# A nanobody interface on Anaerococcus glutaredoxin

The target is a glutaredoxin from Anaerococcus, a member of a family of small thiol-disulfide redox proteins.

Target sequence: MIEIFVSKLCPDCTEIIENYNNDSKNFQGCEIIDITDSMINLKRFLAYRDNFNAFEEKIKTNQVGIPVKITDKKEVEFL

Starting nanobody (VHH): EVQLLESGGGLVQPGGSLRLSCAASGFTFGYYSMSWVRQAPGKGPEWVSGIKAFTDKTYYARSVKGRFTISRDNSKNTLYLQMNSLRAEDTAVYYCARVLSYMEGGEYKARIEYRGQGTLVTVSS

The two are predicted to dock like this:
């Protein structure tokens, strides 16, 4: 299972959001979650950001940590 | 099962060109970052080039920038490395790898999750 956390407000997310909207078949089995669409989405993201060592440098430098891919609720890859 | 199969290696003269291919299976290809890694005889592995999941942004080792081009075709599950202006120091076994990519100190880094058996490139007169 792949979760991709983005925001429409984040310039670095624009390409991913556009690729998803233009070719959603290549995103089958992925969930795209815009953290600025709802508090539920934000809390879902923060459960990873606040608890995973991969985000340590993002937190330390006051970065949100998006766009980011989470695979199987374990593997973190910043996009 | 993840499988990666490299092809396209061979003997080529300095200044020549060669295109490597990697057939991928067992995963949804475009969801993952991919890299080419090479290993010259008697040396450790050297990261060559990477292409990032979803965005297809490309990255190159300084030794190959401007000469090598990484690309992929997600509809064919195939990764490519176009190698131009080849030099003797490019002689190596080239491996296709599925990687977890990250930035460290402003530099692109990749941790290998899976790699293929490799294809030999020999650059010699």

The site spans the target's strand residues Ile2, Ile4, Cys30 and Lys69, helix and loop residues between Glu15 and Gly29, and the C-terminal stretch from Glu75 to Leu79. Edits are always to the binder, and numbering runs sequentially along each chain, with no antibody scheme applied. Every structure, gain and loss described here is a computational estimate, and none has been measured.

## CDR1 and the Gln28 loop

Round 1 makes Thr28Asn and Tyr31Asn in the starting design. Thr28 has no stable contact, while Tyr31 lies against target Ile2, Asn26, Phe27, Gln28 and Cys30 and hydrogen-bonds to the backbone there. The pair is predicted to be beneficial and is carried forward. Both asparagines bond to the backbone of target Gln28, and Asn31 retains the Ile2 contact and a main-chain bond to Lys69. Small amides plausibly suit this exposed backbone, though the round cannot divide the credit.

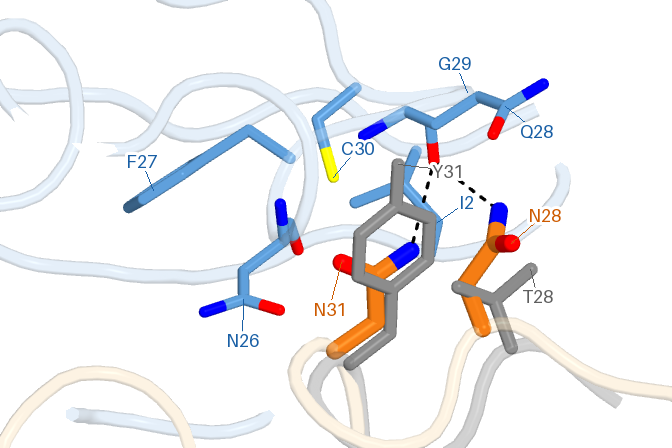
Tyr31Asn and Thr28Asn, with old side chains in gray and new ones in orange, beside target Ile2 and Asn26 through Cys30 in blue. Only one of the repeated predictions is pictured each time, with dashes for its possible hydrogen bonds; only those that persist from model to model count as bonds in the text.

## CDR3 and the acidic strand

Round 2 tries Leu100Phe, where the leucine rests on target Glu75 and Glu77. The variant underperforms the best design so far in silico. The ring reaches Val76 as well, but it may be too bulky to sit comfortably against this strand.

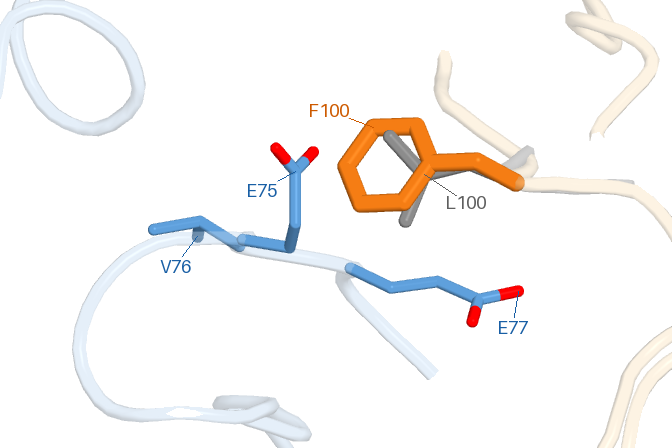
Leu100Phe beside target Glu75, Val76 and Glu77.

## CDR2, CDR1 and the surface around the hydrophobic patch

Round 3 combines Ala53Ile and Phe54Asn. Ala53 has no lasting contact, whereas Phe54 nestles among target Ile4, Phe27, Cys30 and Leu79, its backbone bonded to Asn19. The calculation strongly disfavors the pair and yields no reliable pose. A small amide probably cannot replace a ring on this nonpolar patch, although added bulk at position 53 may contribute.

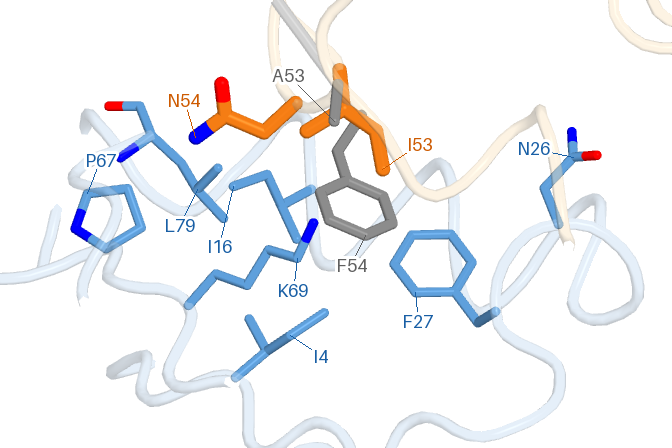
Phe54Asn and Ala53Ile, laid onto the earlier design's pose, near target Ile4, Ile16, Phe27 and Leu79.

Round 4 pairs Tyr32Ser with Phe54Val, replacing a tyrosine that grazes target Ile2 and Lys69 and the same ring on the patch. This variant is predicted to bind far worse. It cannot be placed with confidence. Valine may be too short to fill the patch, but the loss of Tyr32 could matter too.

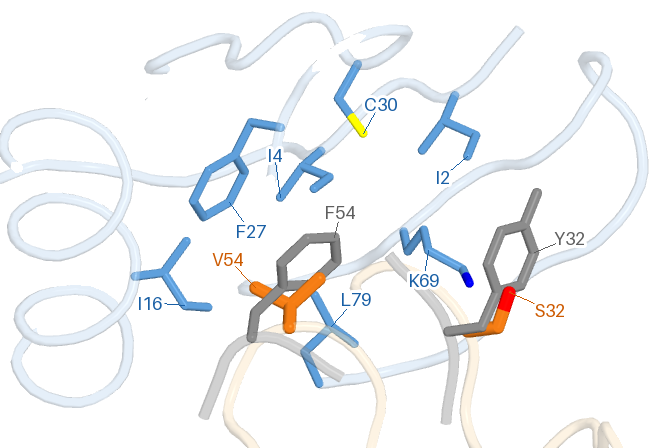
Phe54Val and Tyr32Ser among target Ile2, Ile4, Phe27, Lys69 and Leu79.

In round 5, Thr55Pro alters a residue lying against target Glu15 and Ile16. The edit is predicted to be highly deleterious. No dependable pose emerges. Proline removes the hydroxyl and backbone NH and restricts the chain, so it may distort the loop that presents Phe54.

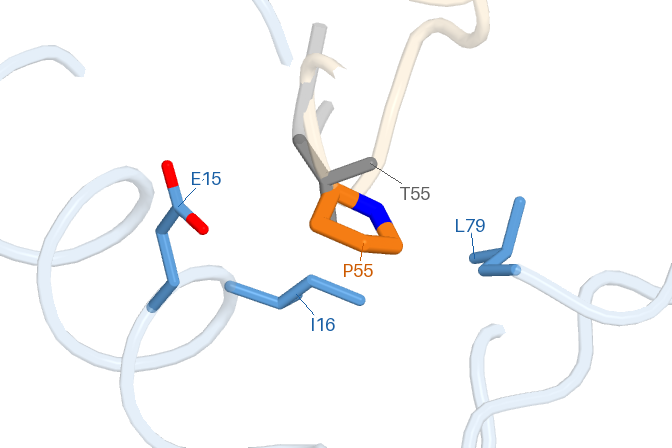
Thr55Pro, superimposed on the earlier design's pose, with target Glu15, Ile16 and Leu79.

Round 6 makes Asn31Ile and Thr55Asn. Asn31 touches target Ile2 and bonds to Gln28 and Lys69, and Thr55 sits on the helix at Glu15 and Ile16. Together the edits are predicted to be very harmful. With the binding mode uncertain, lost hydrogen bonding at position 31 and a poor fit at 55 both remain possible causes.

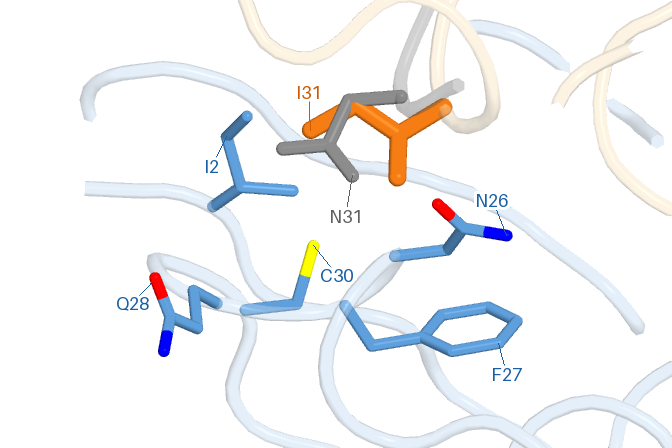
Asn31Ile beside target Ile2, Asn26, Phe27, Gln28 and Cys30.

Round 7 introduces Tyr32Arg and Ser33Leu. The tyrosine brushes target Ile2 and Lys69, and the serine hydrogen-bonds to Glu77. The variant underperforms by a wide margin in silico. Its placement is unresolved, but leucine cannot replace the serine's bond, and arginine might be repelled by Lys69.

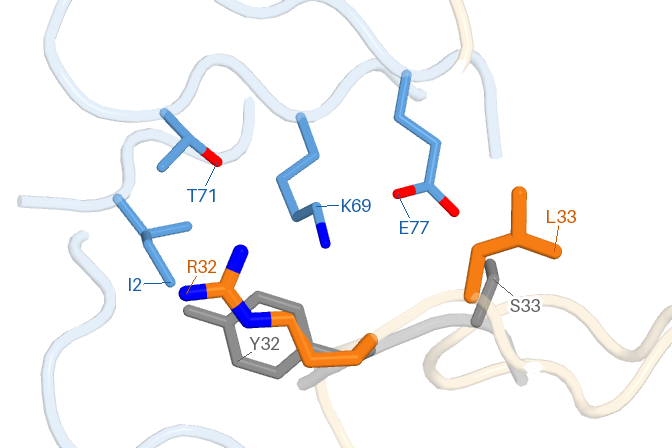
Tyr32Arg and Ser33Leu with target Ile2, Lys69, Thr71 and Glu77.

## The strand and loop on either flank

Round 8 applies Leu100Val to the best design so far, still that of round 1, where leucine contacts target Glu75 and Glu77. The calculation favors the edit, and it is kept. Valine touches the same glutamates, so the contacts do not explain the gain. Its compact, branched shape may simply fit more easily.

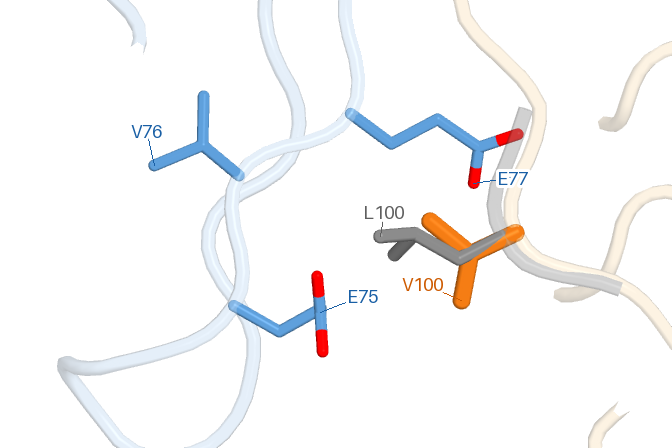
Leu100Val against target Glu75, Val76 and Glu77.

Round 9 tests Asn28Thr, removing the amide that bonds to the backbone of target Gln28. The variant is predicted to bind worse. Threonine only skims target Lys25, Asn26 and Gln28. This isolated reversal suggests that the hydrogen bond from Asn28 is useful in its own right.

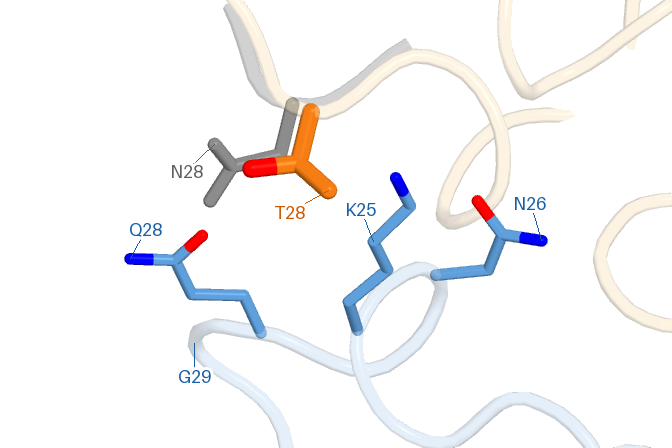
Asn28Thr near target Lys25, Asn26, Gln28 and Gly29.

Round 10 brings Gly30Ser and Ser101Gly. Gly30 scarcely reaches target Asn26, while Ser101 bonds to Glu77 through its backbone and hydroxyl. The pair outperforms in silico and joins the best design so far. Ser30 rests on Asn26 and bonds to its backbone, and Gly101 preserves the main-chain bond to Glu77. Binder Asn31 now also bonds to the Asn26 backbone, and binder Lys52 shifts its bond from the backbone of target Phe78 to that of Leu79. Added bonding around Asn26 may outweigh the lost hydroxyl, but neither edit is tested alone.

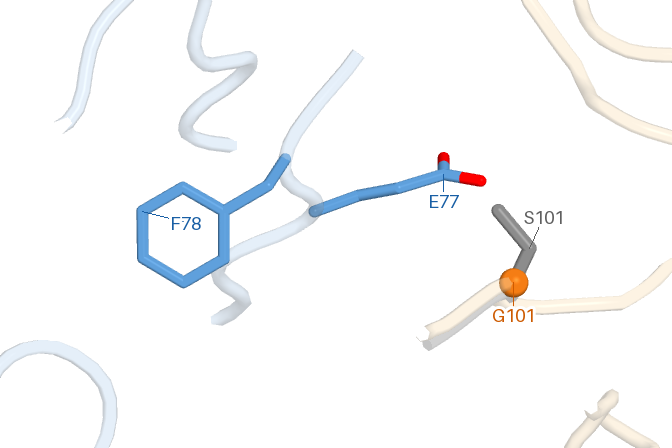
Ser101Gly alongside target Glu77 and Phe78.

Round 11 makes Asn28Leu and Val100His, changing the residue bonded to target Gln28 and the one lying on Glu75 and Glu77. The combination is predicted to be harmful. Leu28 touches Gln28 without a hydrogen bond, while His100 adds packing and a bond to the backbone of Val76. Binder Asn31 loses its bond to Asn26, and Tyr32 its contact with Ile2. Either the missing amide or the larger residue at position 100 could be responsible.

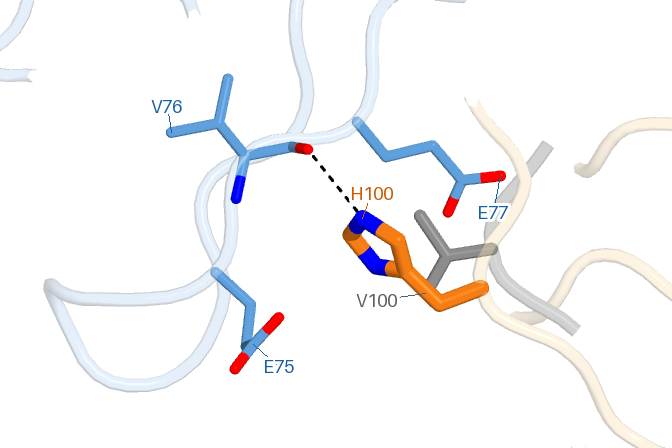
Val100His next to target Glu75, Val76 and Glu77.

## Polar contacts and neighboring packing

Round 12 combines Asn31Tyr and Lys52Ser. Asn31 contacts target Ile2 and Cys30 and bonds to Asn26 and Lys69, and Lys52 bonds to the backbone of Leu79. Predicted binding is far worse. There is no trustworthy pose to inspect. Serine is probably too short to reach the target's C-terminus, and tyrosine, although accommodated in the starting design, may fit the edited CDR1 poorly.

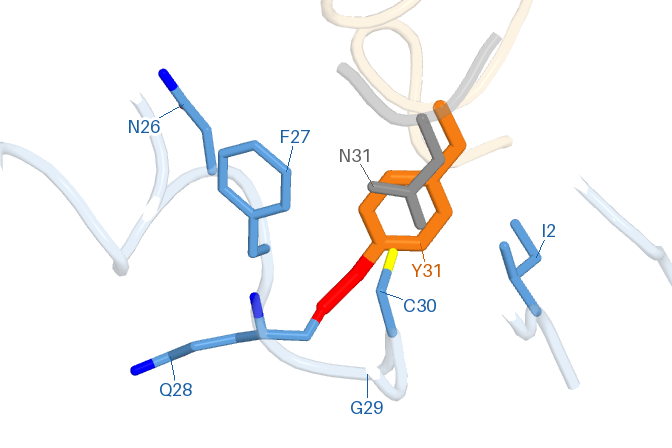
Asn31Tyr with target Ile2 and Asn26 through Cys30.

In round 13, Ser33Ala and Arg111His replace a hydrogen-bond donor to target Glu77 and a salt-bridge partner of Glu75. The pair is heavily disfavored by the calculation. Ala33 hardly meets Glu77, His111 makes no persistent contact, and binder Lys52 loses its bond to Leu79. Depriving the carboxylates of these partners is the likely cost, with each edit's share unknown.

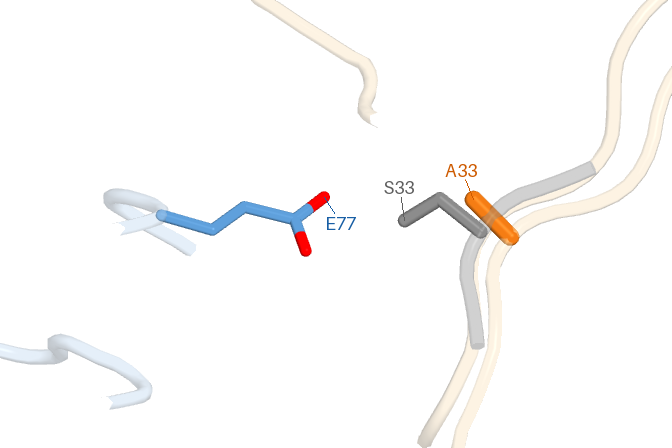
Ser33Ala opposite target Glu77.

Round 14 makes Asn28Thr and Val100Leu, at the bond to target Gln28 and the contact with Glu75 and Glu77. The variant underperforms in silico. Thr28 only brushes Gln28, and Leu100 meets the same glutamates as valine. The result agrees with the single edits of rounds 8 and 9.

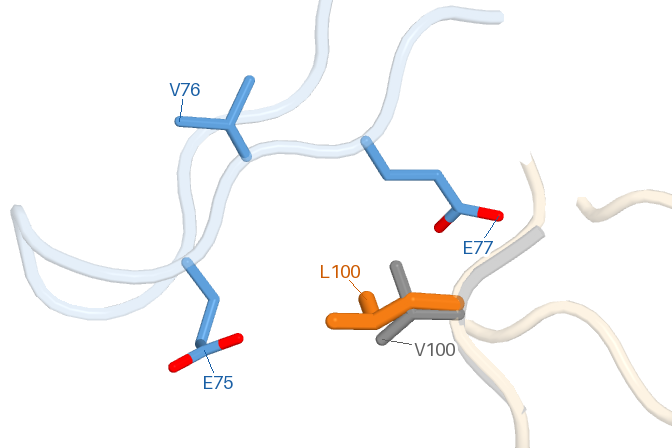
Val100Leu over target Glu75, Val76 and Glu77.

Round 15 pairs Phe54Tyr with Glu113Asp. Phe54 occupies the hydrophobic patch, and Glu113 lies near the like charge of target Glu75. The edits are predicted to be deleterious together. Asp113 has no stable contact, and Tyr54 keeps target Ile4, Phe27 and Leu79 but loses Cys30. CDR1 also gives up the Asn31 bond to Asn26 and the Tyr32 contact with Ile2. A hydroxyl in the nonpolar patch may cost more than any relief of repulsion returns, though the effects are not separated.

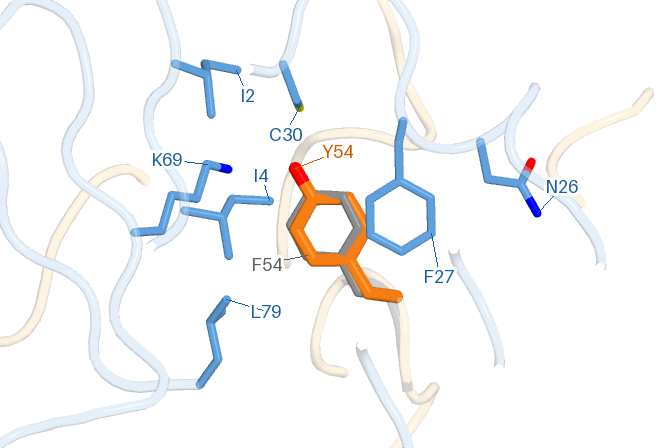
Phe54Tyr among target Ile4, Phe27, Cys30, Lys69 and Leu79.

Round 16 tries Asn31Leu alone, where the amide sits by target Ile2 and Cys30 and bonds to the Asn26 backbone. The calculation disfavors it. Leucine adds contact with Phe27 but cannot make that bond, and binder Phe54 loses its links to Asn19 and Cys30. Extra nonpolar contact here appears not to compensate for the amide.

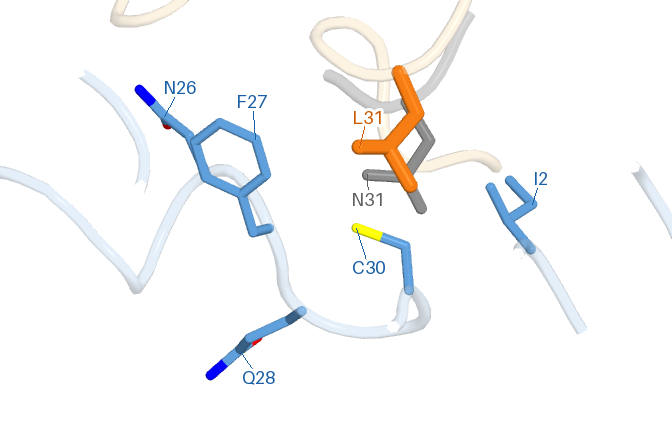
Asn31Leu near target Ile2, Asn26, Phe27 and Cys30.

Round 17 makes Val100Leu and Met103Tyr. Val100 lies on target Glu75 and Glu77, and Met103 has no regular partner. This variant is predicted to bind worse. Leu100 keeps the glutamate contacts and Tyr103 reaches target Phe78, while binder Tyr32 leaves Ile2. Given round 8, leucine may account for the decline, so the effect of Tyr103 remains open.

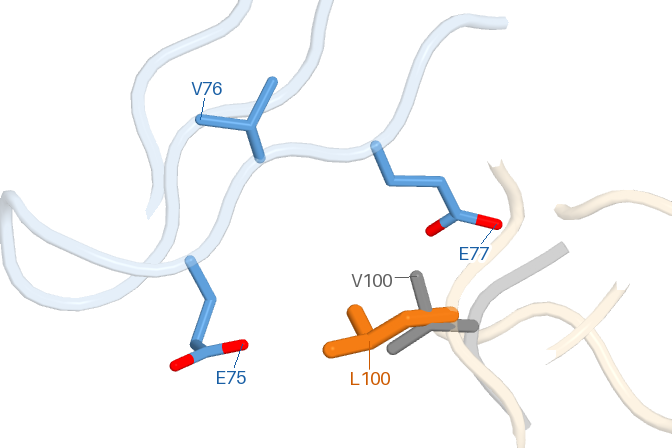
Val100Leu facing target Glu75, Val76 and Glu77.

## The whole interface

The best design overall comes from round 10 and carries Thr28Asn, Gly30Ser, Tyr31Asn, Leu100Val and Ser101Gly. It is predicted to bind far better than the start, with a confidently modelled interface.

Final sequence: EVQLLESGGGLVQPGGSLRLSCAASGFNFSNYSMSWVRQAPGKGPEWVSGIKAFTDKTYYARSVKGRFTISRDNSKNTLYLQMNSLRAEDTAVYYCARVVGYMEGGEYKARIEYRGQGTLVTVSS

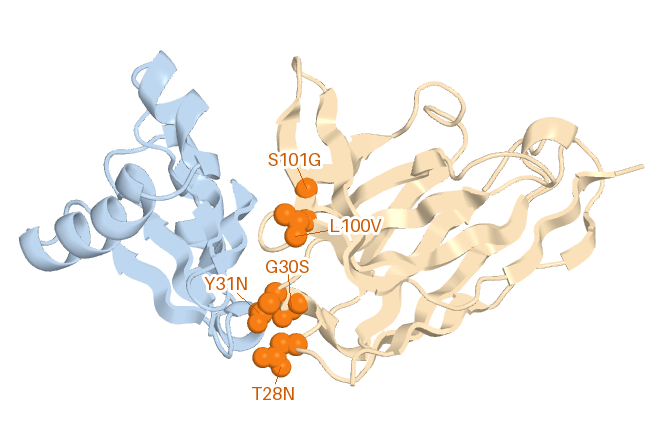
The final complex, with the target in pale blue, the binder in pale orange and side chains that differ from the start as orange spheres.

The predictions favor small polar CDR1 side chains that hydrogen-bond to the target backbone at Asn26 and Gln28. Single edits support asparagine at binder positions 28 and 31, while Ser30 is supported only together with Gly101. In CDR2, they favor Phe54 on the hydrophobic patch, Thr55 against the helix and Lys52 at the target's C-terminus. Along the acidic strand, they favor a compact Val100, a main-chain bond from position 101, and Ser33 and Arg111 as partners for target Glu77 and Glu75. The evidence for positions 33, 52, 54 and 111 comes only from paired edits.

The calculations argue against proline at 55, residues larger than valine at 100, and nonpolar replacements for the CDR1 amides. Less directly, they caution against smaller or more polar residues at 54 and against removing the glutamates' partners. Reaching more of this target with a larger side chain does not by itself improve predicted binding.